Interviewer: The binder covers a mostly helical surface on an antitoxin Xre-like helix-turn-helix domain-containing protein from Cellvibrio.

The target sequence is: MSLLAATIKQQSSSAFTPEHARAALQWLHKMSGADYWNLAVEEQAELLGGIPKRTYHEWKRRALAGEAVELSRDTLERLSLLLGIAKALQIIAPAERAELAYRWFTTPNQNPVFQGLSPKDYAIARGSIEALYTVRRYYDAARG

The starting binder is: MNIILDFIEGLFLFAIEEFNGGKLSKEMRKAKKDFLKALDKAEKDLEKNPEKMEEVFSKLSKFISEFEKNPDDEKMLKAIKELIKILKR

This is the structural model for those sequences.
């Protein structure tokens, strides 16, 4: 059984574990690629709560090596919100235009709540976990 | 919004996207989207029904274990449709 399958199987037992952190960091690494959200390392670290660049590089190195990583509750909640945002965008995007799910997060959004910024840049500029909740709720409401 | 469900569902989506080097067929992309819609509609039911949530998580885990090294569109589509049926039960 792969590490990811084992992580999902274990979830019913309790709160997040270092294996959940590892899996989510691997996901964020892939999602940060040019074909997806195209996030600079600094942007990734800012979305996770203003993490120092050196610390974030170490987390990513460990996760990509398959090692468990201990993260704060705030960081794990931010990862969960990012995963939820990605999910919501995939629900909204037409199946034939799946790439739109990736582009919308980083494209300036006309809704006044984002103040002329993309949802990504809005979340980074605000820095708070509440900004990530705002983005997630926006996409939940935009389905319709 | 349920942060545990978001986390697990997001990791499952990540796993599926990795199959076949990230190139899902049109049929699988549609099935994935239909599955996500079914999950979204079932969220409150899963929160109130831990046995059903455990069944869903177990099947997501089995899906990944079975297909991560040997993806097969027809079998994957069948498994996804069964998951959707469970979510609607």
């Amino acid at each position: 059984m792969s590490l990811l399958a084992a992580t999902i199987k274990q979830q019913s037992s309790s709160a997040f574990t270092p294996e959940h952190a590892r899996a989510a960091l691997q996901w964020l690494h892939k999602m940060s690629g040019a074909d997806y959200w195209n996030l600079a390392v600094e942007e990734q670290a800012e979305l996770l709560g203003g993490i120092p660049k050196r610390t974030y590089h170490e987390w990513k190195r460990r996760a990509l090596a398959g090692e468990a990583v201990e993260l704060s509750r705030d960081t794990l909640e931010r990862l969960s919100l990012l995963l939820g945002i990605a999910k919501a965008l995939q629900i909204i995007a037409p199946a034939e235009r799946a790439e739109l799910a990736y582009r919308w997060f980083t494209t300036p959004n006309q809704n006044p709540v984002f103040q002329g910024l993309s949802p990504k840049d809005y979340a980074i500029a605000r820095g708070s976990i509440e900004a990530l909740y705002t983005v997630r709720r926006y996409y939940d409401a935009a389905r319709g | 919004m349920n942060i545990i469900l978001d986390f697990i569902e997001g990791l499952f989506l990540f796993a599926i996207e990795e199959f076949n080097g990230g190139k899902l067929s049109k049929e699988m992309r549609k099935a994935k989207k239909d599955f996500l819609k079914a999950l979204d509609k079932a969220e409150k039911d899963l929160e109130k029904n831990p046995e059903k949530m455990e069944e869903v998580f177990s099947k997501l885990s089995k899906f990944i274990s079975e297909f991560e090294k040997n993806p097969d569109d027809e079998k994957m589509l069948k498994a996804i449709k069964e998951l959707i049926k469970i979510l609607k039960r």

What does that surface offer?

Designer: The binder's first helix lies over a largely nonpolar patch, including target Phe16, Ala24 and Leu83, bordered by the positive Lys30, Lys87 and Arg136. Its second helix reaches target Gln90, Ile91 and Arg143, and its third lies near the start of the target chain. All structures and binding changes here are computed, not measured. Each candidate changes the best binder so far, the incumbent, and is compared with it.

Interviewer: What happens with Lys30Arg, in the binder's second helix?

Designer: It is predicted to be harmless, with no gain. The lysine only grazes target Ala95, while arginine forms a salt bridge with target Glu96. Exposed charge pairs often add little because water competes for them, which may apply here. The starting binder remains the incumbent.

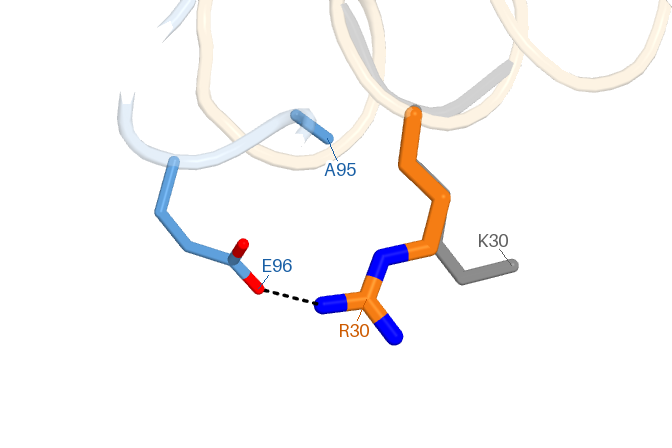
Lys30Arg near target Ala95 and Glu96, with the old side chain gray, the new one orange and target residues blue. Dashes in these pictures mark polar contacts in a single prediction; the discussion ignores those that don't recur across predictions.

Interviewer: And Pro50Glu, in the third helix?

Designer: That candidate is predicted to bind more tightly and becomes the incumbent. Proline has no lasting contact, and glutamate merely brushes target Ser2, but the binder shifts. Its Leu11 gains target His20 and Ala24, its Ile4 trades target Gln11 for Ala15, and its Ile8 leaves target Ile8 and Gln11. Removing a proline may let the helix settle differently.

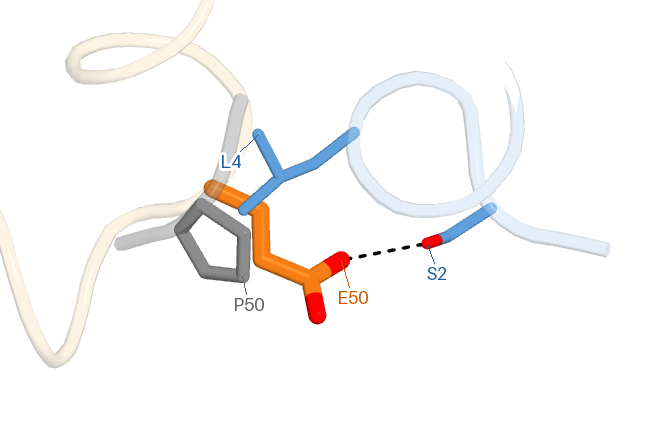
Pro50Glu near target Ser2 and Leu4, with the old binder laid onto the new pose.

Interviewer: What about Phe57Val, further along that helix?

Designer: It comes out far ahead in the prediction and is carried forward. In the shifted pose the phenylalanine has no steady partner, and valine just skims target Ala15. Elsewhere, binder Ile3, Phe7 and Glu18 gain packing against target Glu77, Ala15 and Lys30 respectively, while binder Ile4 and Glu9 lose it against target Ala15 and Lys87. Shedding a bulky ring perhaps lets the first helix seat better.

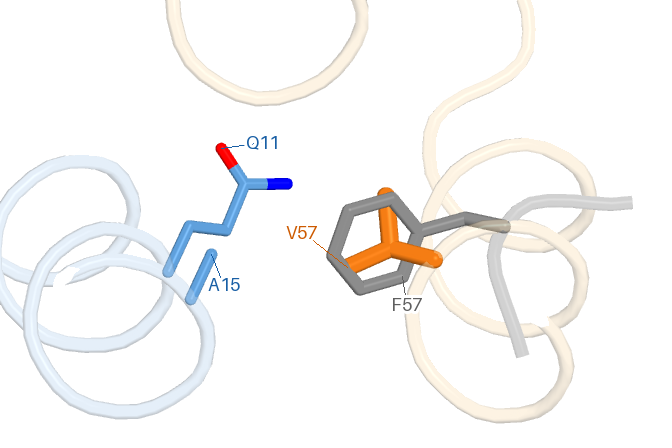
Phe57Val beside target Gln11 and Ala15.

Interviewer: How does Glu54Asp fare, also in the third helix?

Designer: It scores level with the incumbent and is not kept. The side chain shortens but stays negative, and neither version holds a contact with the target.

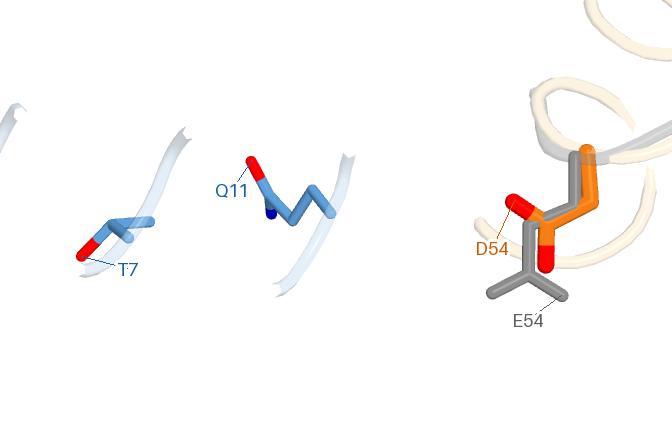
Glu54Asp with target Thr7 and Gln11.

Interviewer: What does Lys33Arg do in the second helix?

Designer: Predicted binding is about the same, so the lysine stays. Both positive side chains only graze target Ala95, leaving arginine's extra hydrogen-bonding capacity apparently unused.

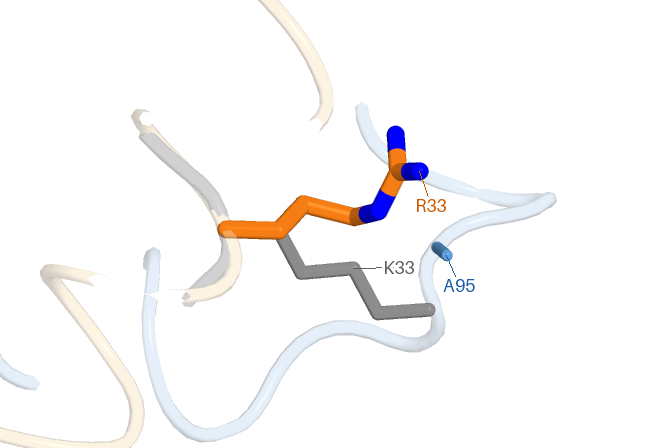
Lys33Arg beside target Ala95.

Interviewer: And Glu43Met, later in that helix?

Designer: It is predicted to bind much more weakly and is dropped. The glutamate forms salt bridges with target Arg136 and Arg143, despite the like charge of target Asp140 nearby. Neutral methionine makes no lasting contact, and binder Lys32 also loses its hydrogen bond to target Gln90. This positive patch seems to call for an acid.

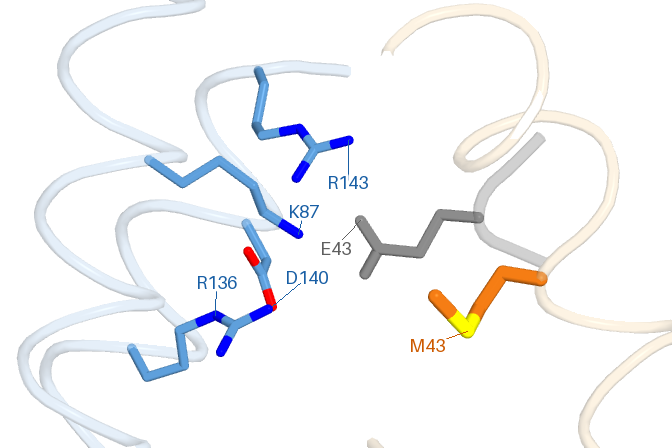
Glu43Met with target Lys87, Arg136, Asp140 and Arg143.

Interviewer: What of Glu54Ser, in the third helix?

Designer: That scores far below the incumbent and is discarded. Neither residue engages the target, and the small rearrangements elsewhere, such as binder Ile4 leaving target Ser12, do not explain the size of the drop. Since aspartate is tolerated, the negative charge may matter, perhaps within the binder itself.

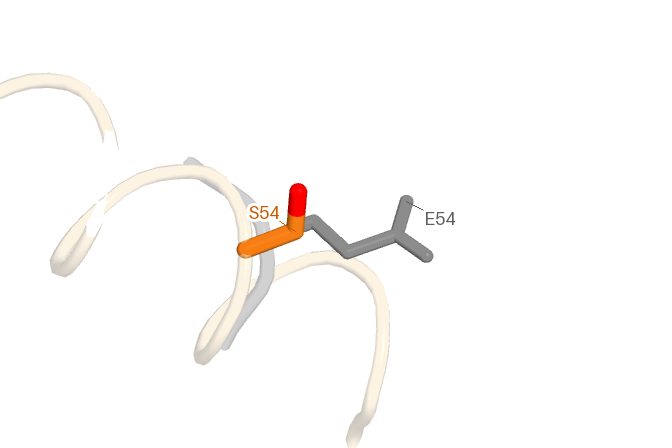
Glu54Ser, with the old binder laid onto the new pose and no target residue close enough to draw.

Interviewer: How about Met1Tyr, in the loop that begins the binder?

Designer: The change is predicted to be very harmful, so methionine stays. Tyrosine keeps methionine's contacts with target Tyr133 and Arg136, adds Arg137 and hydrogen-bonds to Asp140. However, binder Ile3 loses target Leu81 and Tyr133, and binder Ile4 loses target Ser12. The rigid ring may win its contacts at the expense of its neighbours' fit.

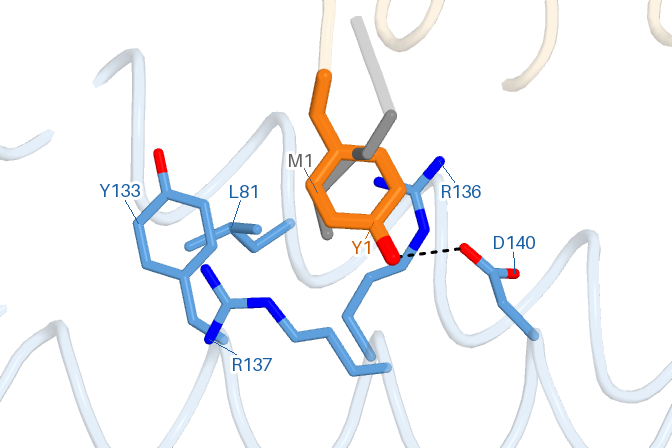
Met1Tyr among target Leu81, Tyr133, Arg136, Arg137 and Asp140.

Interviewer: What follows from Lys32Gly, in the second helix?

Designer: It falls far behind in the prediction and is set aside. The lysine donates a hydrogen bond to target Gln90, which glycine, lacking a side chain, cannot replace. The binder moves, and although its Asp6 gains a hydrogen bond to target Ser80, its Ile3 comes off target Leu81 and Tyr133.

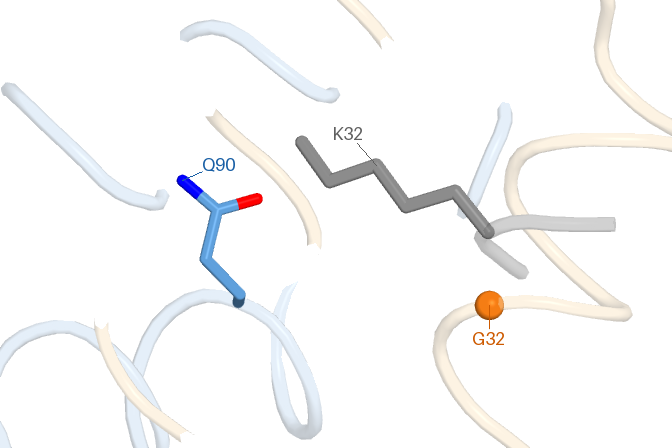
Lys32Gly beside target Gln90.

Interviewer: And Lys32Met, at the same position?

Designer: Much weaker binding is predicted, and lysine is retained. Methionine has similar length and suits a helix, yet it too loses target Gln90, with a shift that costs the same binder Ile3 contacts. Together, the two variants suggest that lysine's charged, hydrogen-bonding tip is what matters.

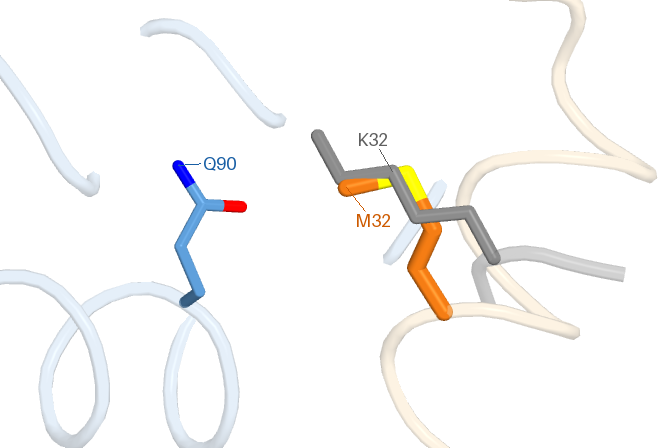
Lys32Met beside target Gln90.

Interviewer: What happens with Phe7Tyr, in the first helix?

Designer: This candidate scores well below the incumbent, a large loss, and is not adopted. The phenylalanine nestles among target Ala15, Phe16, His20, Ala24, Leu76, Ser80 and Leu83. Tyrosine hydrogen-bonds to the backbone of target Leu76, but gives up packing with Ala15 and Leu76 and the backbone hydrogen bond to Ser80. The pose moves too, suggesting that this snug, mostly nonpolar pocket has little room for a hydroxyl.

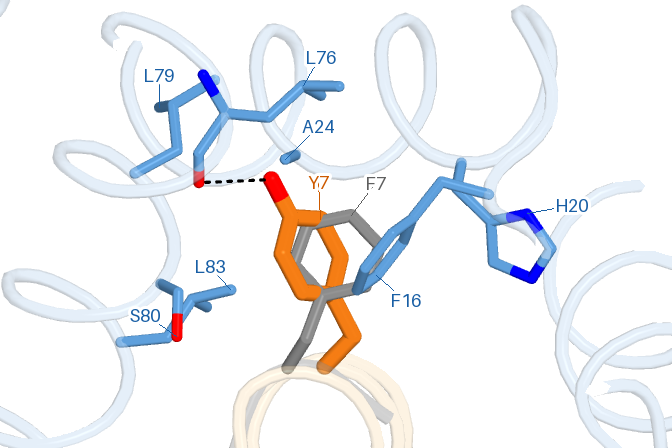
Phe7Tyr among target Phe16, His20, Ala24, Leu76, Leu79, Ser80 and Leu83.

Interviewer: How does Glu68Asp compare, in the third helix?

Designer: It comes out even in the prediction, leaving the incumbent in place. Both acids form a salt bridge with target Arg22, so this pairing seems to tolerate a shorter reach.

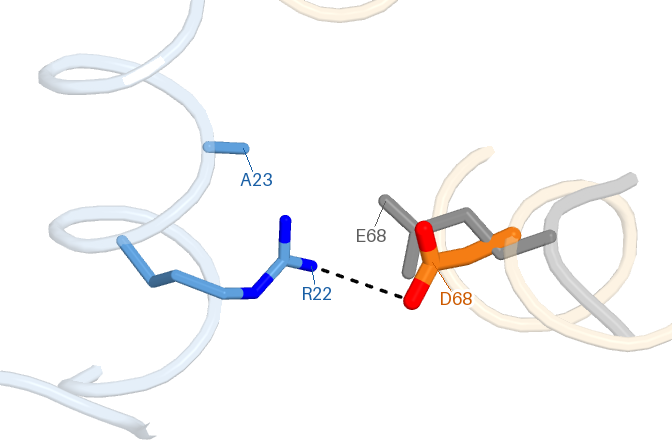
Glu68Asp near target Arg22 and Ala23.

Interviewer: And Ile64Met, a turn earlier?

Designer: The change is predicted to be neutral and is not carried forward. Isoleucine has no steady partner here, whereas the longer, flexible methionine rests against target His20. That added contact brings no evident benefit.

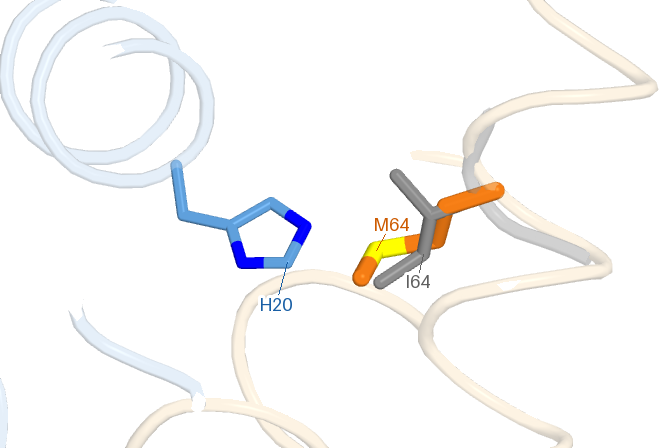
Ile64Met beside target His20.

Interviewer: What about Ser61Ala, in the same helix?

Designer: It is predicted to bind far more weakly, so serine stays. The serine lightly touches target Ser14 and His20, and alanine holds neither. The binder shifts, with its Ile3 and Ile4 losing contacts. The hydroxyl may help set the pose, though such faint contacts hardly explain so large an effect.

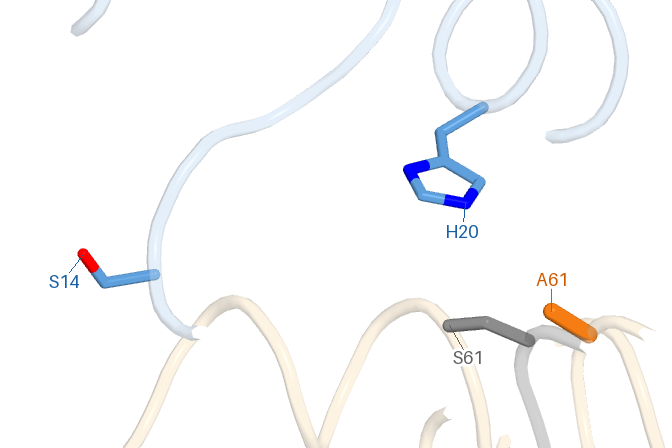
Ser61Ala near target Ser14 and His20.

Interviewer: What does Ile3Val do, near the start of the first helix?

Designer: It is predicted to be harmless but no better, so isoleucine remains. The smaller valine gives up target Phe16, Glu77 and the backbone hydrogen bond to Ser80, while keeping Leu81 and Tyr133. Several much weaker candidates in the prediction lose those retained contacts, which hints that they are the more important ones.

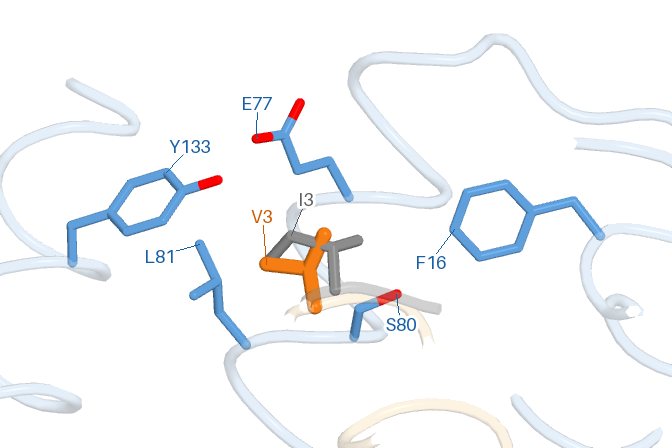
Ile3Val among target Phe16, Glu77, Ser80, Leu81 and Tyr133.

Interviewer: And Phe14Val, further down that helix?

Designer: The prediction puts it far behind, and it is dropped. Phenylalanine spans target Gln26, Trp27 and Lys30, but valine no longer reaches Lys30. The pose shifts, and binder Ile3 loses target Glu77, Leu81 and Tyr133. A broad ring probably covers this patch better than a short, branched side chain, which also suits a helix less well.

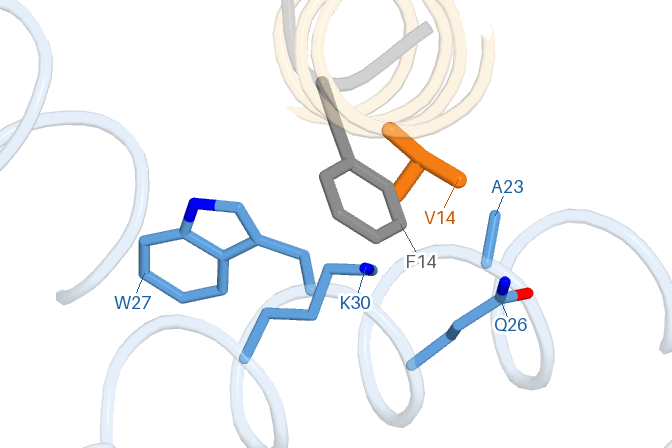
Phe14Val with target Ala23, Gln26, Trp27 and Lys30.

Interviewer: How does the neighbouring Leu13Gln fare?

Designer: It is predicted to be strongly harmful and is not kept. Leucine lies against target Lys87, presumably along its hydrocarbon stem, while polar glutamine only brushes Lys87 and Gln90. Binder Asp6, Phe7 and Leu11 also lose packing against target Gly84, Ala15 and Leu83 respectively. Even a charged target residue can apparently favor a nonpolar neighbour.

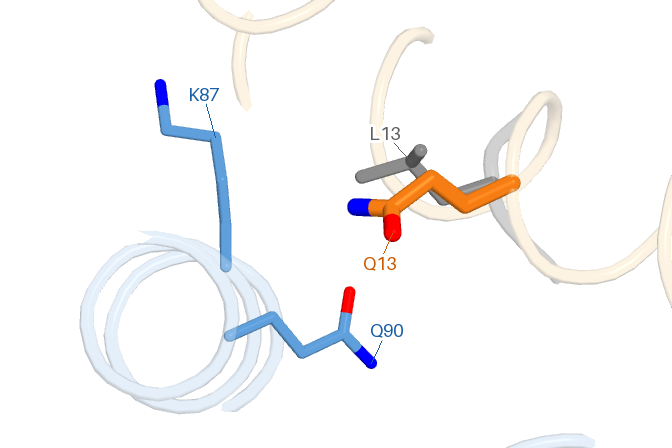
Leu13Gln near target Lys87 and Gln90.

Interviewer: What happens with Glu43Asp, in the second helix?

Designer: It scores about the same as the incumbent, which stands. Aspartate keeps the salt bridge to target Arg143 and exchanges Arg136 for Lys87. Set beside the methionine result, this suggests that negative charge matters more than the exact partner.

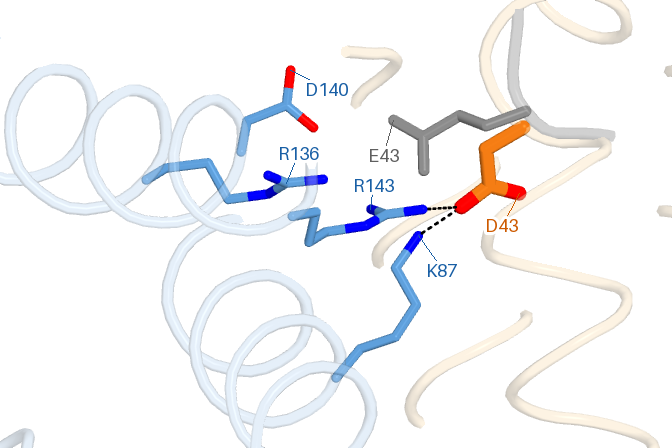
Glu43Asp with target Lys87, Arg136, Asp140 and Arg143.

Interviewer: And Asp40Gln, a turn earlier?

Designer: Predicted binding hardly changes, and aspartate stays. Glutamine preserves the contact with target Ile91 but loses the salt bridge to target Arg143. That bridge may be dispensable because binder Glu43 also pairs with this arginine.

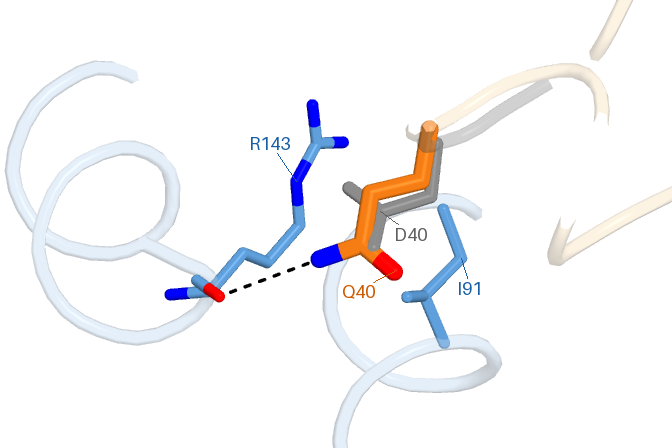
Asp40Gln near target Ile91 and Arg143.

Interviewer: Which design is best overall?

Designer: The one carrying Pro50Glu + Phe57Val. It is predicted to bind much more tightly than the starting binder, and its interface is modelled with confidence.

Its sequence is: MNIILDFIEGLFLFAIEEFNGGKLSKEMRKAKKDFLKALDKAEKDLEKNEEKMEEVVSKLSKFISEFEKNPDDEKMLKAIKELIKILKR

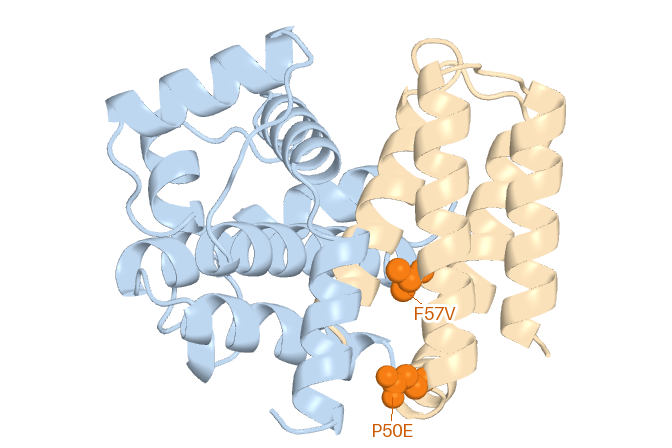
The final complex, with the target pale blue, the binder pale orange and the side chains that differ from the start as orange spheres.

Interviewer: What does this target want from a binder?

Designer: The predictions favor a first helix with a closely fitting nonpolar face. That means binder Phe7 in the pocket by target Phe16 and Leu83, a broad ring at binder position 14 over target Trp27 and Lys30, and binder Leu13 against target Lys87. Isoleucine or valine serves at binder position 3, against target Leu81 and Tyr133.

Around that core, they favor an acid at binder position 43 facing the positive patch around target Arg143, and binder Lys32 reaching target Gln90. Binder Asp6, Glu9, Glu18 and Glu68 also pair with positive target residues, though their charges are never removed to test their worth. In the third helix, the predictions prefer glutamate to proline at 50, valine to phenylalanine at 57, an acid at 54 and serine at 61, despite little direct contact.

They argue against tyrosine at binder positions 1 and 7, a small side chain at 14, a polar one at 13, and removing the charge at 32, 43 or 54. An extra contact appears to be worth little if it unseats the first helix.